Client: The target is a cyclophilin-like domain-containing protein: MINIRITAGGQSFQAKLYDNETTRVFLELLPMTVDMGELNGNEKYAYLSNSLPVNAGNPSTIHTGDIMLFGSDCLVLFYEDFSTSYSYTTIGYVEDISGFKESLGGGSVQVGFSID

The starting antibody Fv, numbered sequentially along each chain, is: VH: QVQLVQSGAEVKKPGASVKVSCKASGYTVTDGEMHWVRQAPGQGLEWMGFIETETGTTKYNEKFKGKATMTSDTSASTAYMELSSLRSDDTAVYYCARGKSPRQGFKYWGQGTTVTVSS VL: DIVMTQSPSTLSASVGDRVTITCKASQSILIYLAWYQQKPGKAPKLLISDADSLESGVPSRFSGSGSGTEFTLTISSLQPDDFATYFCQQYFTGVRTFGQGTKLEIK

Predicted complex (target, then binder):
Amino acid sequence: MINIRITAGGQSFQAKLYDNETTRVFLELLPMTVDMGELNGNEKYAYLSNSLPVNAGNPSTIHTGDIMLFGSDCLVLFYEDFSTSYSYTTIGYVEDISGFKESLGGGSVQVGFSID
Amino acid sequence: QVQLVQSGAEVKKPGASVKVSCKASGYTVTDGEMHWVRQAPGQGLEWMGFIETETGTTKYNEKFKGKATMTSDTSASTAYMELSSLRSDDTAVYYCARGKSPRQGFKYWGQGTTVTVSS
Amino acid sequence: DIVMTQSPSTLSASVGDRVTITCKASQSILIYLAWYQQKPGKAPKLLISDADSLESGVPSRFSGSGSGTEFTLTISSLQPDDFATYFCQQYFTGVRTFGQGTKLEIK
């Protein structure tokens, strides 16, 4: 597991990334700040400038704080628990989700990612 | 219910520019992606890029970088695509299109705008 | 970019025939493929999303199948209204790509 920091809405959260090919390439992009859009009332998303390695599977259940890749270039940050039929490549998760959904707000939001 | 209505046909000289509009109704263009697709006479569909209207973020087909500029006016529920330095091979029908939500196929299409560049 | 290759480029068939159009992706796109129908002078119409999900209002004679790199659109009993050009499109990436199209001519 690799530690990173996520910042949004003036708040900071510790996240852990799985150790896999996707996350190794993802880490090369850090630090970064992205403008993330609202999607489906349960996630924020942004297209990365480059594709990441894909190892997609259906997680069946999404948890608040999950960090995933949709397709090959769409970074997703989930803020609700729900069931999904979609396939994602798993990147990591926010450890302590207290206040995480609130920090993301209801619309688009600027999110920072950095190695801790 | 969702309709995309594009601006009318344009005839331009080489070297000019053109700005095509796409006005959304029945759905707000302020949440989601507006895509632009080119179809040259007798040819297939060619994806040009999109604008994410809430953030203003754009992603372009590499072929159209420097040629096309995509913008939006959320207060007017309108997306725009501007072509610069027109050449005769820019003659095509230009569509705006979007899905029901991001990361989907295009359910909604404008009627198309014919741009003719006469040499 | 992910290249989408359709075959055949042109297809001639009679009313009542079963026709099949294929679309191959240069890399796996999982199920993130759409099929469109386009008639002359009209915008494309979405027929199928997610490889096999028929859009509302599309006749049940249309069906899609496939995953990964190879996909098919099938019309089980061709009708006169089905004369059109058909396109596949991947949406696995933010950079979208269309197949080159298949013109279906009815004899």

Consultant: Every structure and outcome here is a computed prediction, untested by experiment.

Client: Are light F92Q and R96M together likely to strengthen binding?

Consultant: No, they are predicted to weaken it greatly. Light Phe92 lies against target Val54, Gly71 and Ser72, sharing a backbone hydrogen bond with the last, while light Arg96 grazes target Tyr47. The mutant cannot be placed reliably, and neither mutation can be blamed alone.

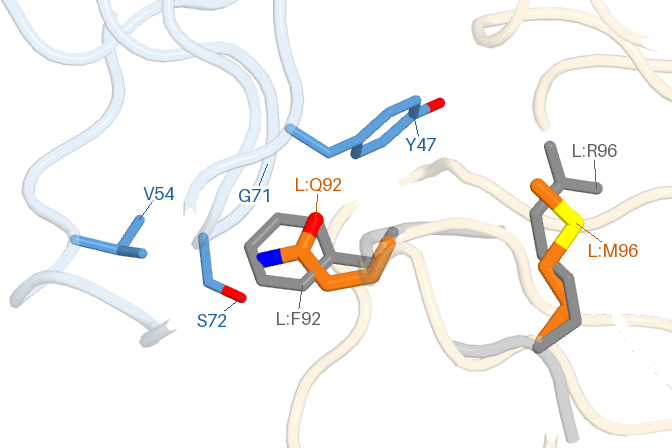
Light F92Q and R96M, with old side chains gray, new ones orange, and target Tyr47, Val54, Gly71 and Ser72 blue. In every panel, a dashed line is a polar contact in that particular model; the text follows the consensus of the predictions, so the two can differ.

Client: How would you characterise the impact of heavy T55K on the bound state?

Consultant: Its predicted stability is about the same. Lysine keeps threonine's contact with target Asp35, hydrogen-bonds to that residue's backbone and reaches target Ser108. These additions bring no clear benefit, so the start remains the working design.

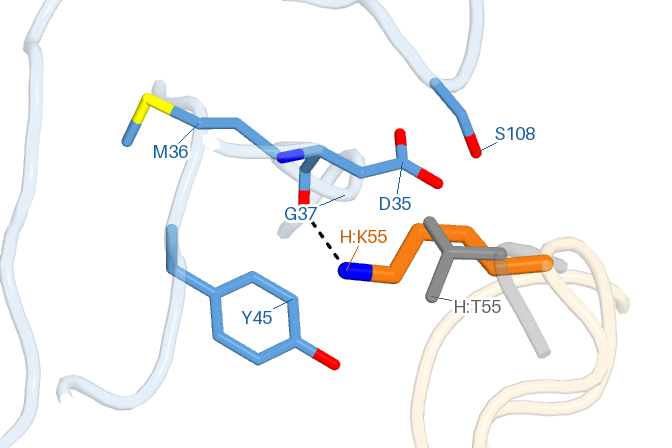
Heavy T55K with target Asp35, Gly37 and Ser108.

Client: Could heavy T55K plus R103F weaken the interaction?

Consultant: Unlikely; the pair is expected to strengthen it, and both enter the working design. Heavy Arg103 touches target Leu39, Phe70 and Cys74 and forms a salt bridge with Glu43. Phenylalanine gives up the bridge but adds target Val76 and Tyr86. Heavy Lys55 also reaches target Gly37, and heavy Asp31 meets target Leu39 and the like-charged Glu38. Since T55K alone is neutral, the gain probably comes from fitting an aromatic ring to this largely hydrophobic patch.

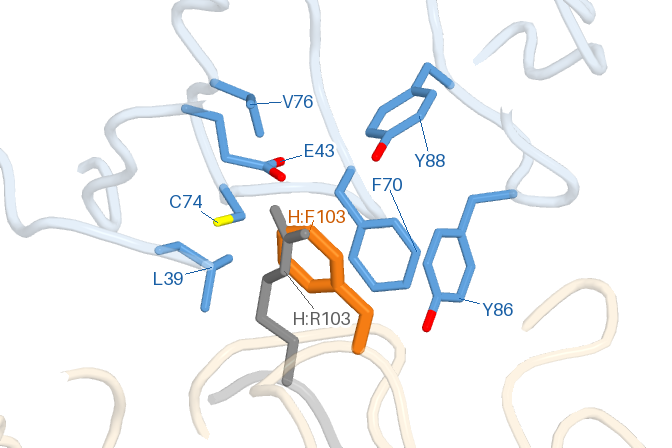
Heavy R103F with target Leu39, Glu43, Phe70, Cys74, Val76 and Tyr86.

Client: Compared with the working design, does heavy G32Y improve binding?

Consultant: No, predicted binding declines sharply. Glycine only brushes target Glu38 and Tyr45, but tyrosine finds no lasting contact, and heavy Asp31 loses target Glu38 and Leu39. A side chain here may disturb the CDR-H1 loop.

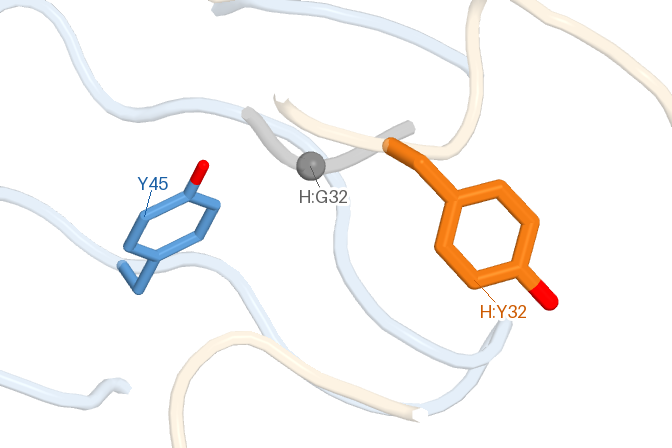
Heavy G32Y with target Tyr45.

Client: Is heavy G32D with light F92P likely to strengthen binding?

Consultant: No, the prediction is far weaker binding, with no dependable bound arrangement. Proline lacks both the aromatic ring that meets target Val54 and a backbone amide hydrogen, while aspartate could put negative charge near target Glu38. Either might hurt.

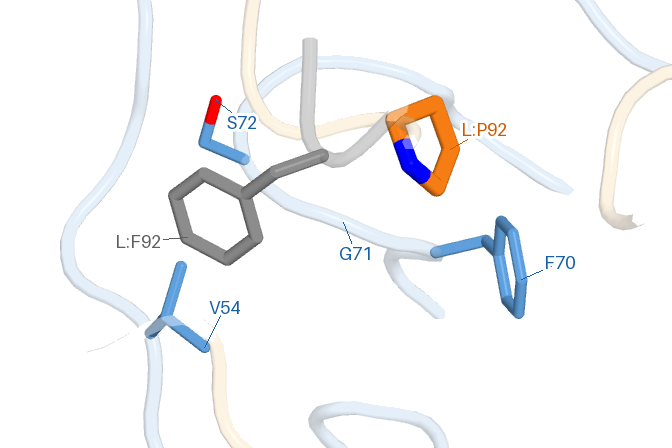
Light F92P with target Val54, Phe70, Gly71 and Ser72.

Client: How do heavy S101G and light T93D affect the bound state?

Consultant: It is strongly destabilised in the model. Heavy Ser101 skims target Asn40 and Tyr86, and light Thr93 skims target Ser72 and Asp73. The mutant has no trustworthy placement, and these faint contacts do little to explain why.

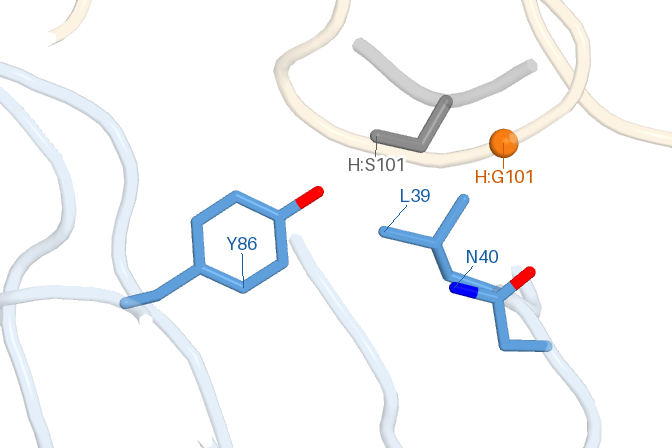
Heavy S101G with target Leu39, Asn40 and Tyr86.

Client: Could heavy P102Y weaken the interaction?

Consultant: Yes, that is the prediction. Proline rests on target Leu39 and Tyr45. Tyrosine keeps only Leu39, and neighbouring heavy Phe103 loses target Tyr86. Proline's restricted backbone may hold CDR-H3 in a shape that fits this surface.

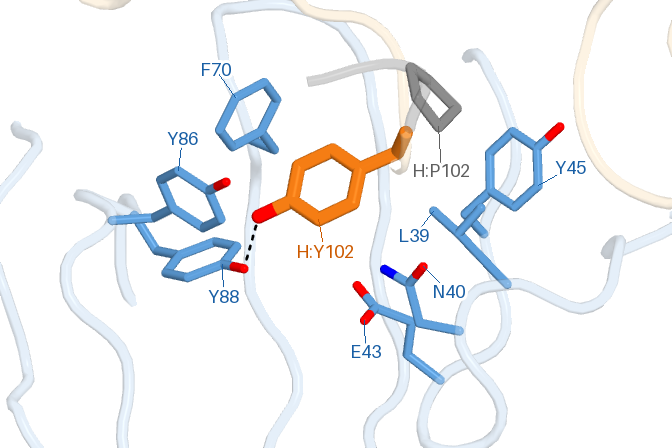
Heavy P102Y with target Leu39, Tyr45 and Tyr86.

Client: Does the heavy G32K version bind better than the working design?

Consultant: No, computed binding declines. Like tyrosine, lysine makes no stable target contact and costs heavy Asp31 its contacts with target Glu38 and Leu39. Such different side chains acting alike suggests a need for glycine's small size or backbone freedom.

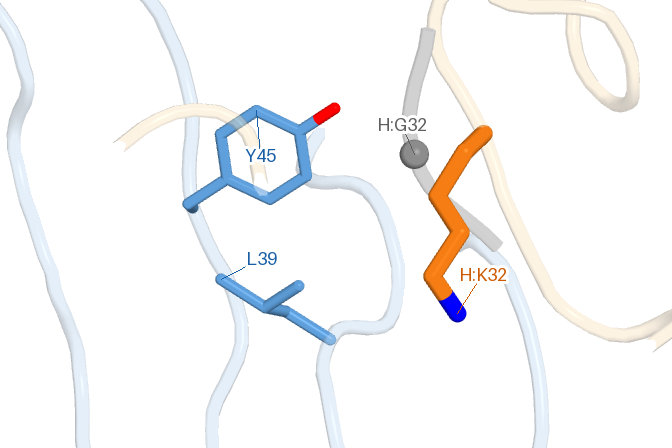
Heavy G32K with target Leu39 and Tyr45.

Client: Is heavy F103K likely to strengthen binding?

Consultant: No, it is predicted to weaken it. Lysine restores the salt bridge to target Glu43 and touches Phe70, Tyr86 and Tyr88, but leaves Leu39, Cys74 and Val76. Heavy Glu33 also loses its packing against target Tyr45. Covering the hydrophobic patch seems worth more than pairing the charge.

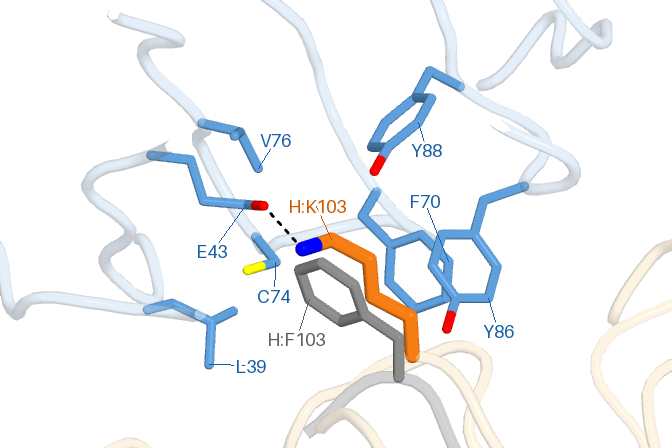
Heavy F103K with target Leu39, Glu43, Phe70, Val76 and Tyr88.

Client: What is the impact of light G94A on the bound state?

Consultant: The modelled complex is stabilised, and the mutation joins the working design. The backbone hydrogen bond to target Asp73 stays, while the new methyl group meets target Tyr47, probably burying more of that ring.

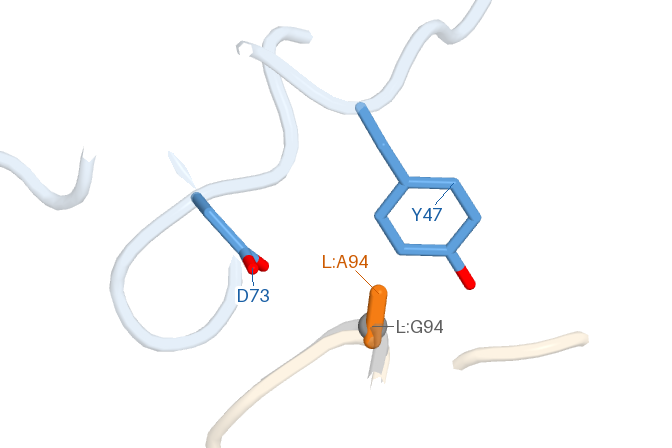
Light G94A with target Tyr47 and Asp73.

Client: Could heavy F103L with light R96F weaken the interaction?

Consultant: Yes, a severe loss is expected, and no convincing complex emerges. Leucine offers the hydrophobic patch less surface than heavy Phe103, and phenylalanine cannot make the hydrogen bond that light Arg96 now gives target Tyr47. This round cannot separate their effects.

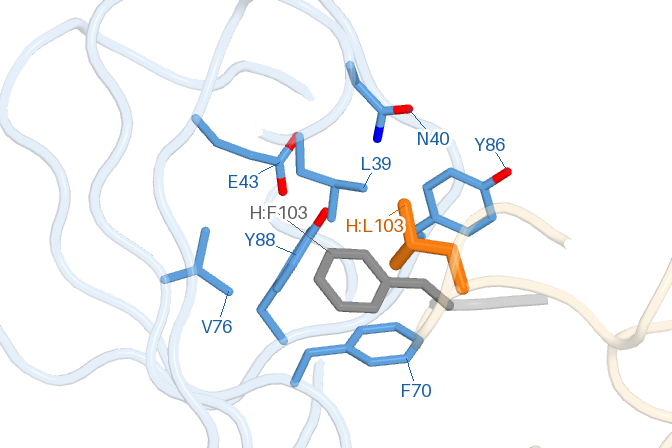
Heavy F103L with target Leu39, Phe70, Val76 and Tyr86.

Client: Against the working design, does light R96F alone improve binding?

Consultant: No, predicted binding falls steeply. The hydrogen bond to target Tyr47 goes, and the ring finds no steady partner on the target, though that may not explain the whole drop. This mutation could account for the previous round, leaving the effect of heavy F103L unknown.

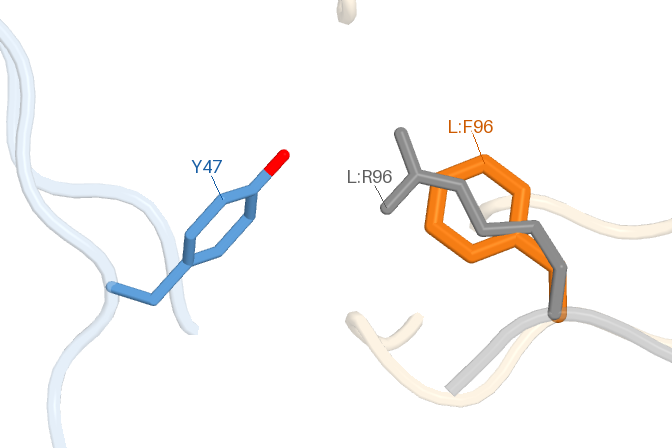
Light R96F with target Tyr47.

Client: Are heavy G32S and E33D likely to strengthen binding?

Consultant: No, weaker binding is expected. Heavy Glu33 lies against target Tyr45 and Tyr47 and hydrogen-bonds to both, whereas the shorter aspartate keeps only the bond to Tyr45. Heavy Ser32 just grazes that tyrosine. Heavy Asp31 loses its packing on target Glu38 and its bond to the Asn40 backbone, and heavy Gln104 stops resting on target Tyr86. Either mutation could contribute.

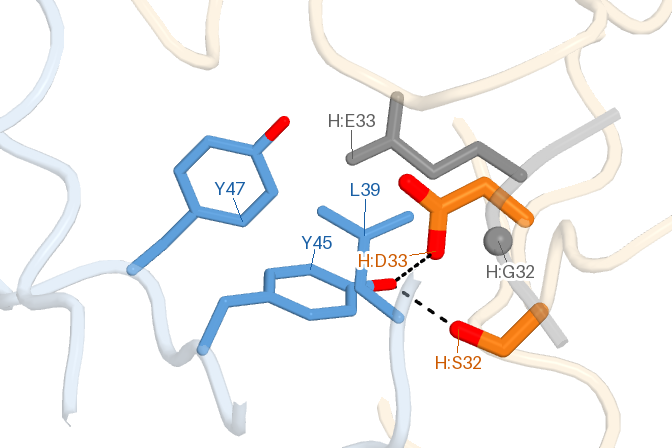
Heavy E33D and G32S with target Leu39, Tyr45 and Tyr47.

Client: How would you characterise the bound state with heavy P102Y and light T93S?

Consultant: It is predicted to be greatly destabilised. Heavy Tyr102 keeps target Leu39 and Tyr45 this time, and light Ser93 gains a hydrogen bond to target Asp73. However, heavy Glu33 loses target Tyr45, and heavy Asp31 no longer packs against target Glu38. Those losses in the adjacent loop may outweigh the new bond.

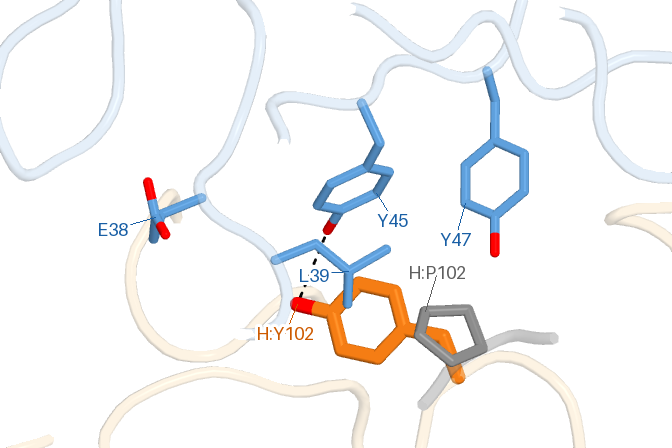
Heavy P102Y with target Glu38, Leu39, Tyr45 and Tyr47.

Client: Could heavy S101G alone weaken the interaction?

Consultant: Yes, by a wide margin in the prediction. Serine's faint contacts with target Leu39, Asn40 and Tyr86 fade, and heavy Glu33 loses its hydrogen bond and packing with target Tyr45. Glycine may loosen CDR-H3 enough to unsettle its neighbours.

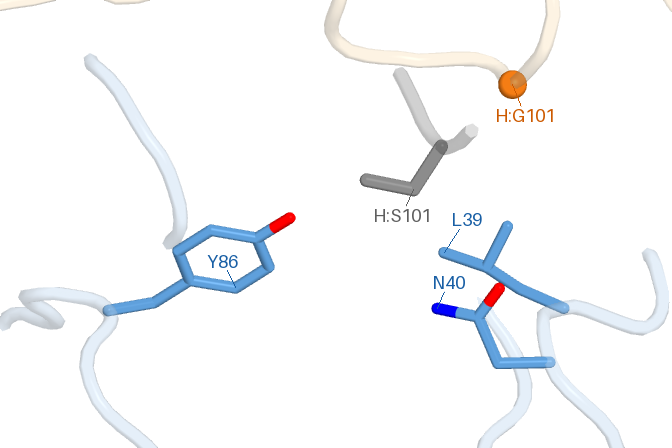
Heavy S101G with target Leu39, Asn40 and Tyr86.

Client: Does the version with heavy E33F and P102V improve on the working design?

Consultant: No, computed binding is much poorer. Heavy Phe33 still touches target Tyr45 and Tyr47 but cannot hydrogen-bond to them. Heavy Val102 keeps proline's partners and adds target Tyr47. Heavy Asp31 loses its packing on target Glu38 and its bond to Asn40, and heavy Glu54 leaves target Gly107. Nonpolar contact may be a poor substitute for glutamate's bonds, though neither mutation is tested alone.

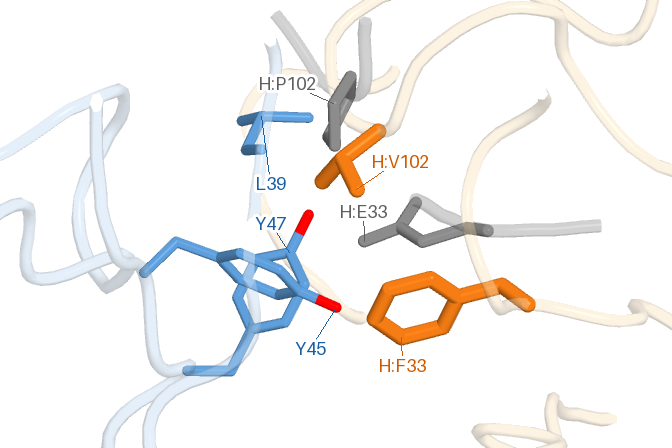
Heavy P102V and E33F with target Leu39, Tyr45 and Tyr47.

Client: Is light A94W likely to strengthen binding?

Consultant: Yes, it is predicted to, and it is kept. Tryptophan retains the backbone bond to target Asp73 and the contact with Tyr47, probably covering more of that ring than alanine can. Heavy Lys59 now leans on target Tyr47, and heavy Ser101 hydrogen-bonds to target Tyr86. Light Arg96 loses its bond to target Tyr47, so its importance seems to go beyond that bond.

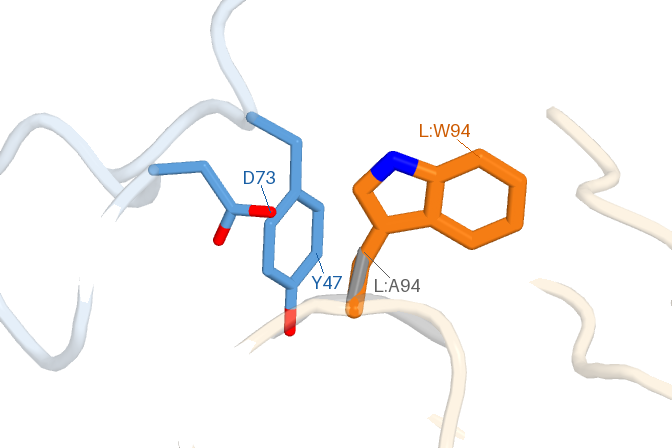
Light A94W with target Tyr47 and Asp73.

Client: Which design ranks best overall?

Consultant: The one carrying heavy T55K, heavy R103F and light G94W. It has a confidently modelled interface and is predicted to bind far better than the start: VH: QVQLVQSGAEVKKPGASVKVSCKASGYTVTDGEMHWVRQAPGQGLEWMGFIETEKGTTKYNEKFKGKATMTSDTSASTAYMELSSLRSDDTAVYYCARGKSPFQGFKYWGQGTTVTVSS VL: DIVMTQSPSTLSASVGDRVTITCKASQSILIYLAWYQQKPGKAPKLLISDADSLESGVPSRFSGSGSGTEFTLTISSLQPDDFATYFCQQYFTWVRTFGQGTKLEIK

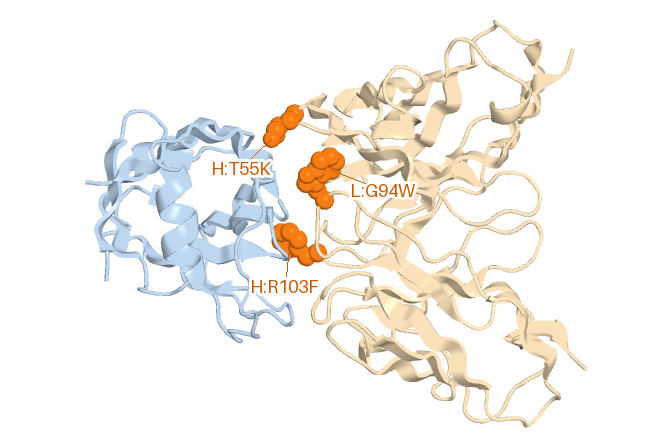
The final complex, target pale blue and binder pale orange, with side chains that differ from the start as orange spheres.

Client: What does this target want from a binder?

Consultant: The predictions favor aromatic rings in two places: phenylalanine at heavy 103, on the patch around target Leu39, Phe70 and Val76, and tryptophan at light 94, against target Tyr47. They also favor keeping heavy Glu33, long and polar enough to bond with target Tyr45 and Tyr47, and light Phe92, beside target Val54 and Ser72, although both are changed only in paired mutations. Heavy 55 accepts threonine or lysine.

They argue against a positive charge at heavy 103, even with a salt bridge, and against a side chain at heavy 32, glycine in place of heavy Ser101, tyrosine in place of heavy Pro102, or a nonpolar replacement for light Arg96. Several of these residues have little direct contact with the target, yet appear to position the ones that carry the interface.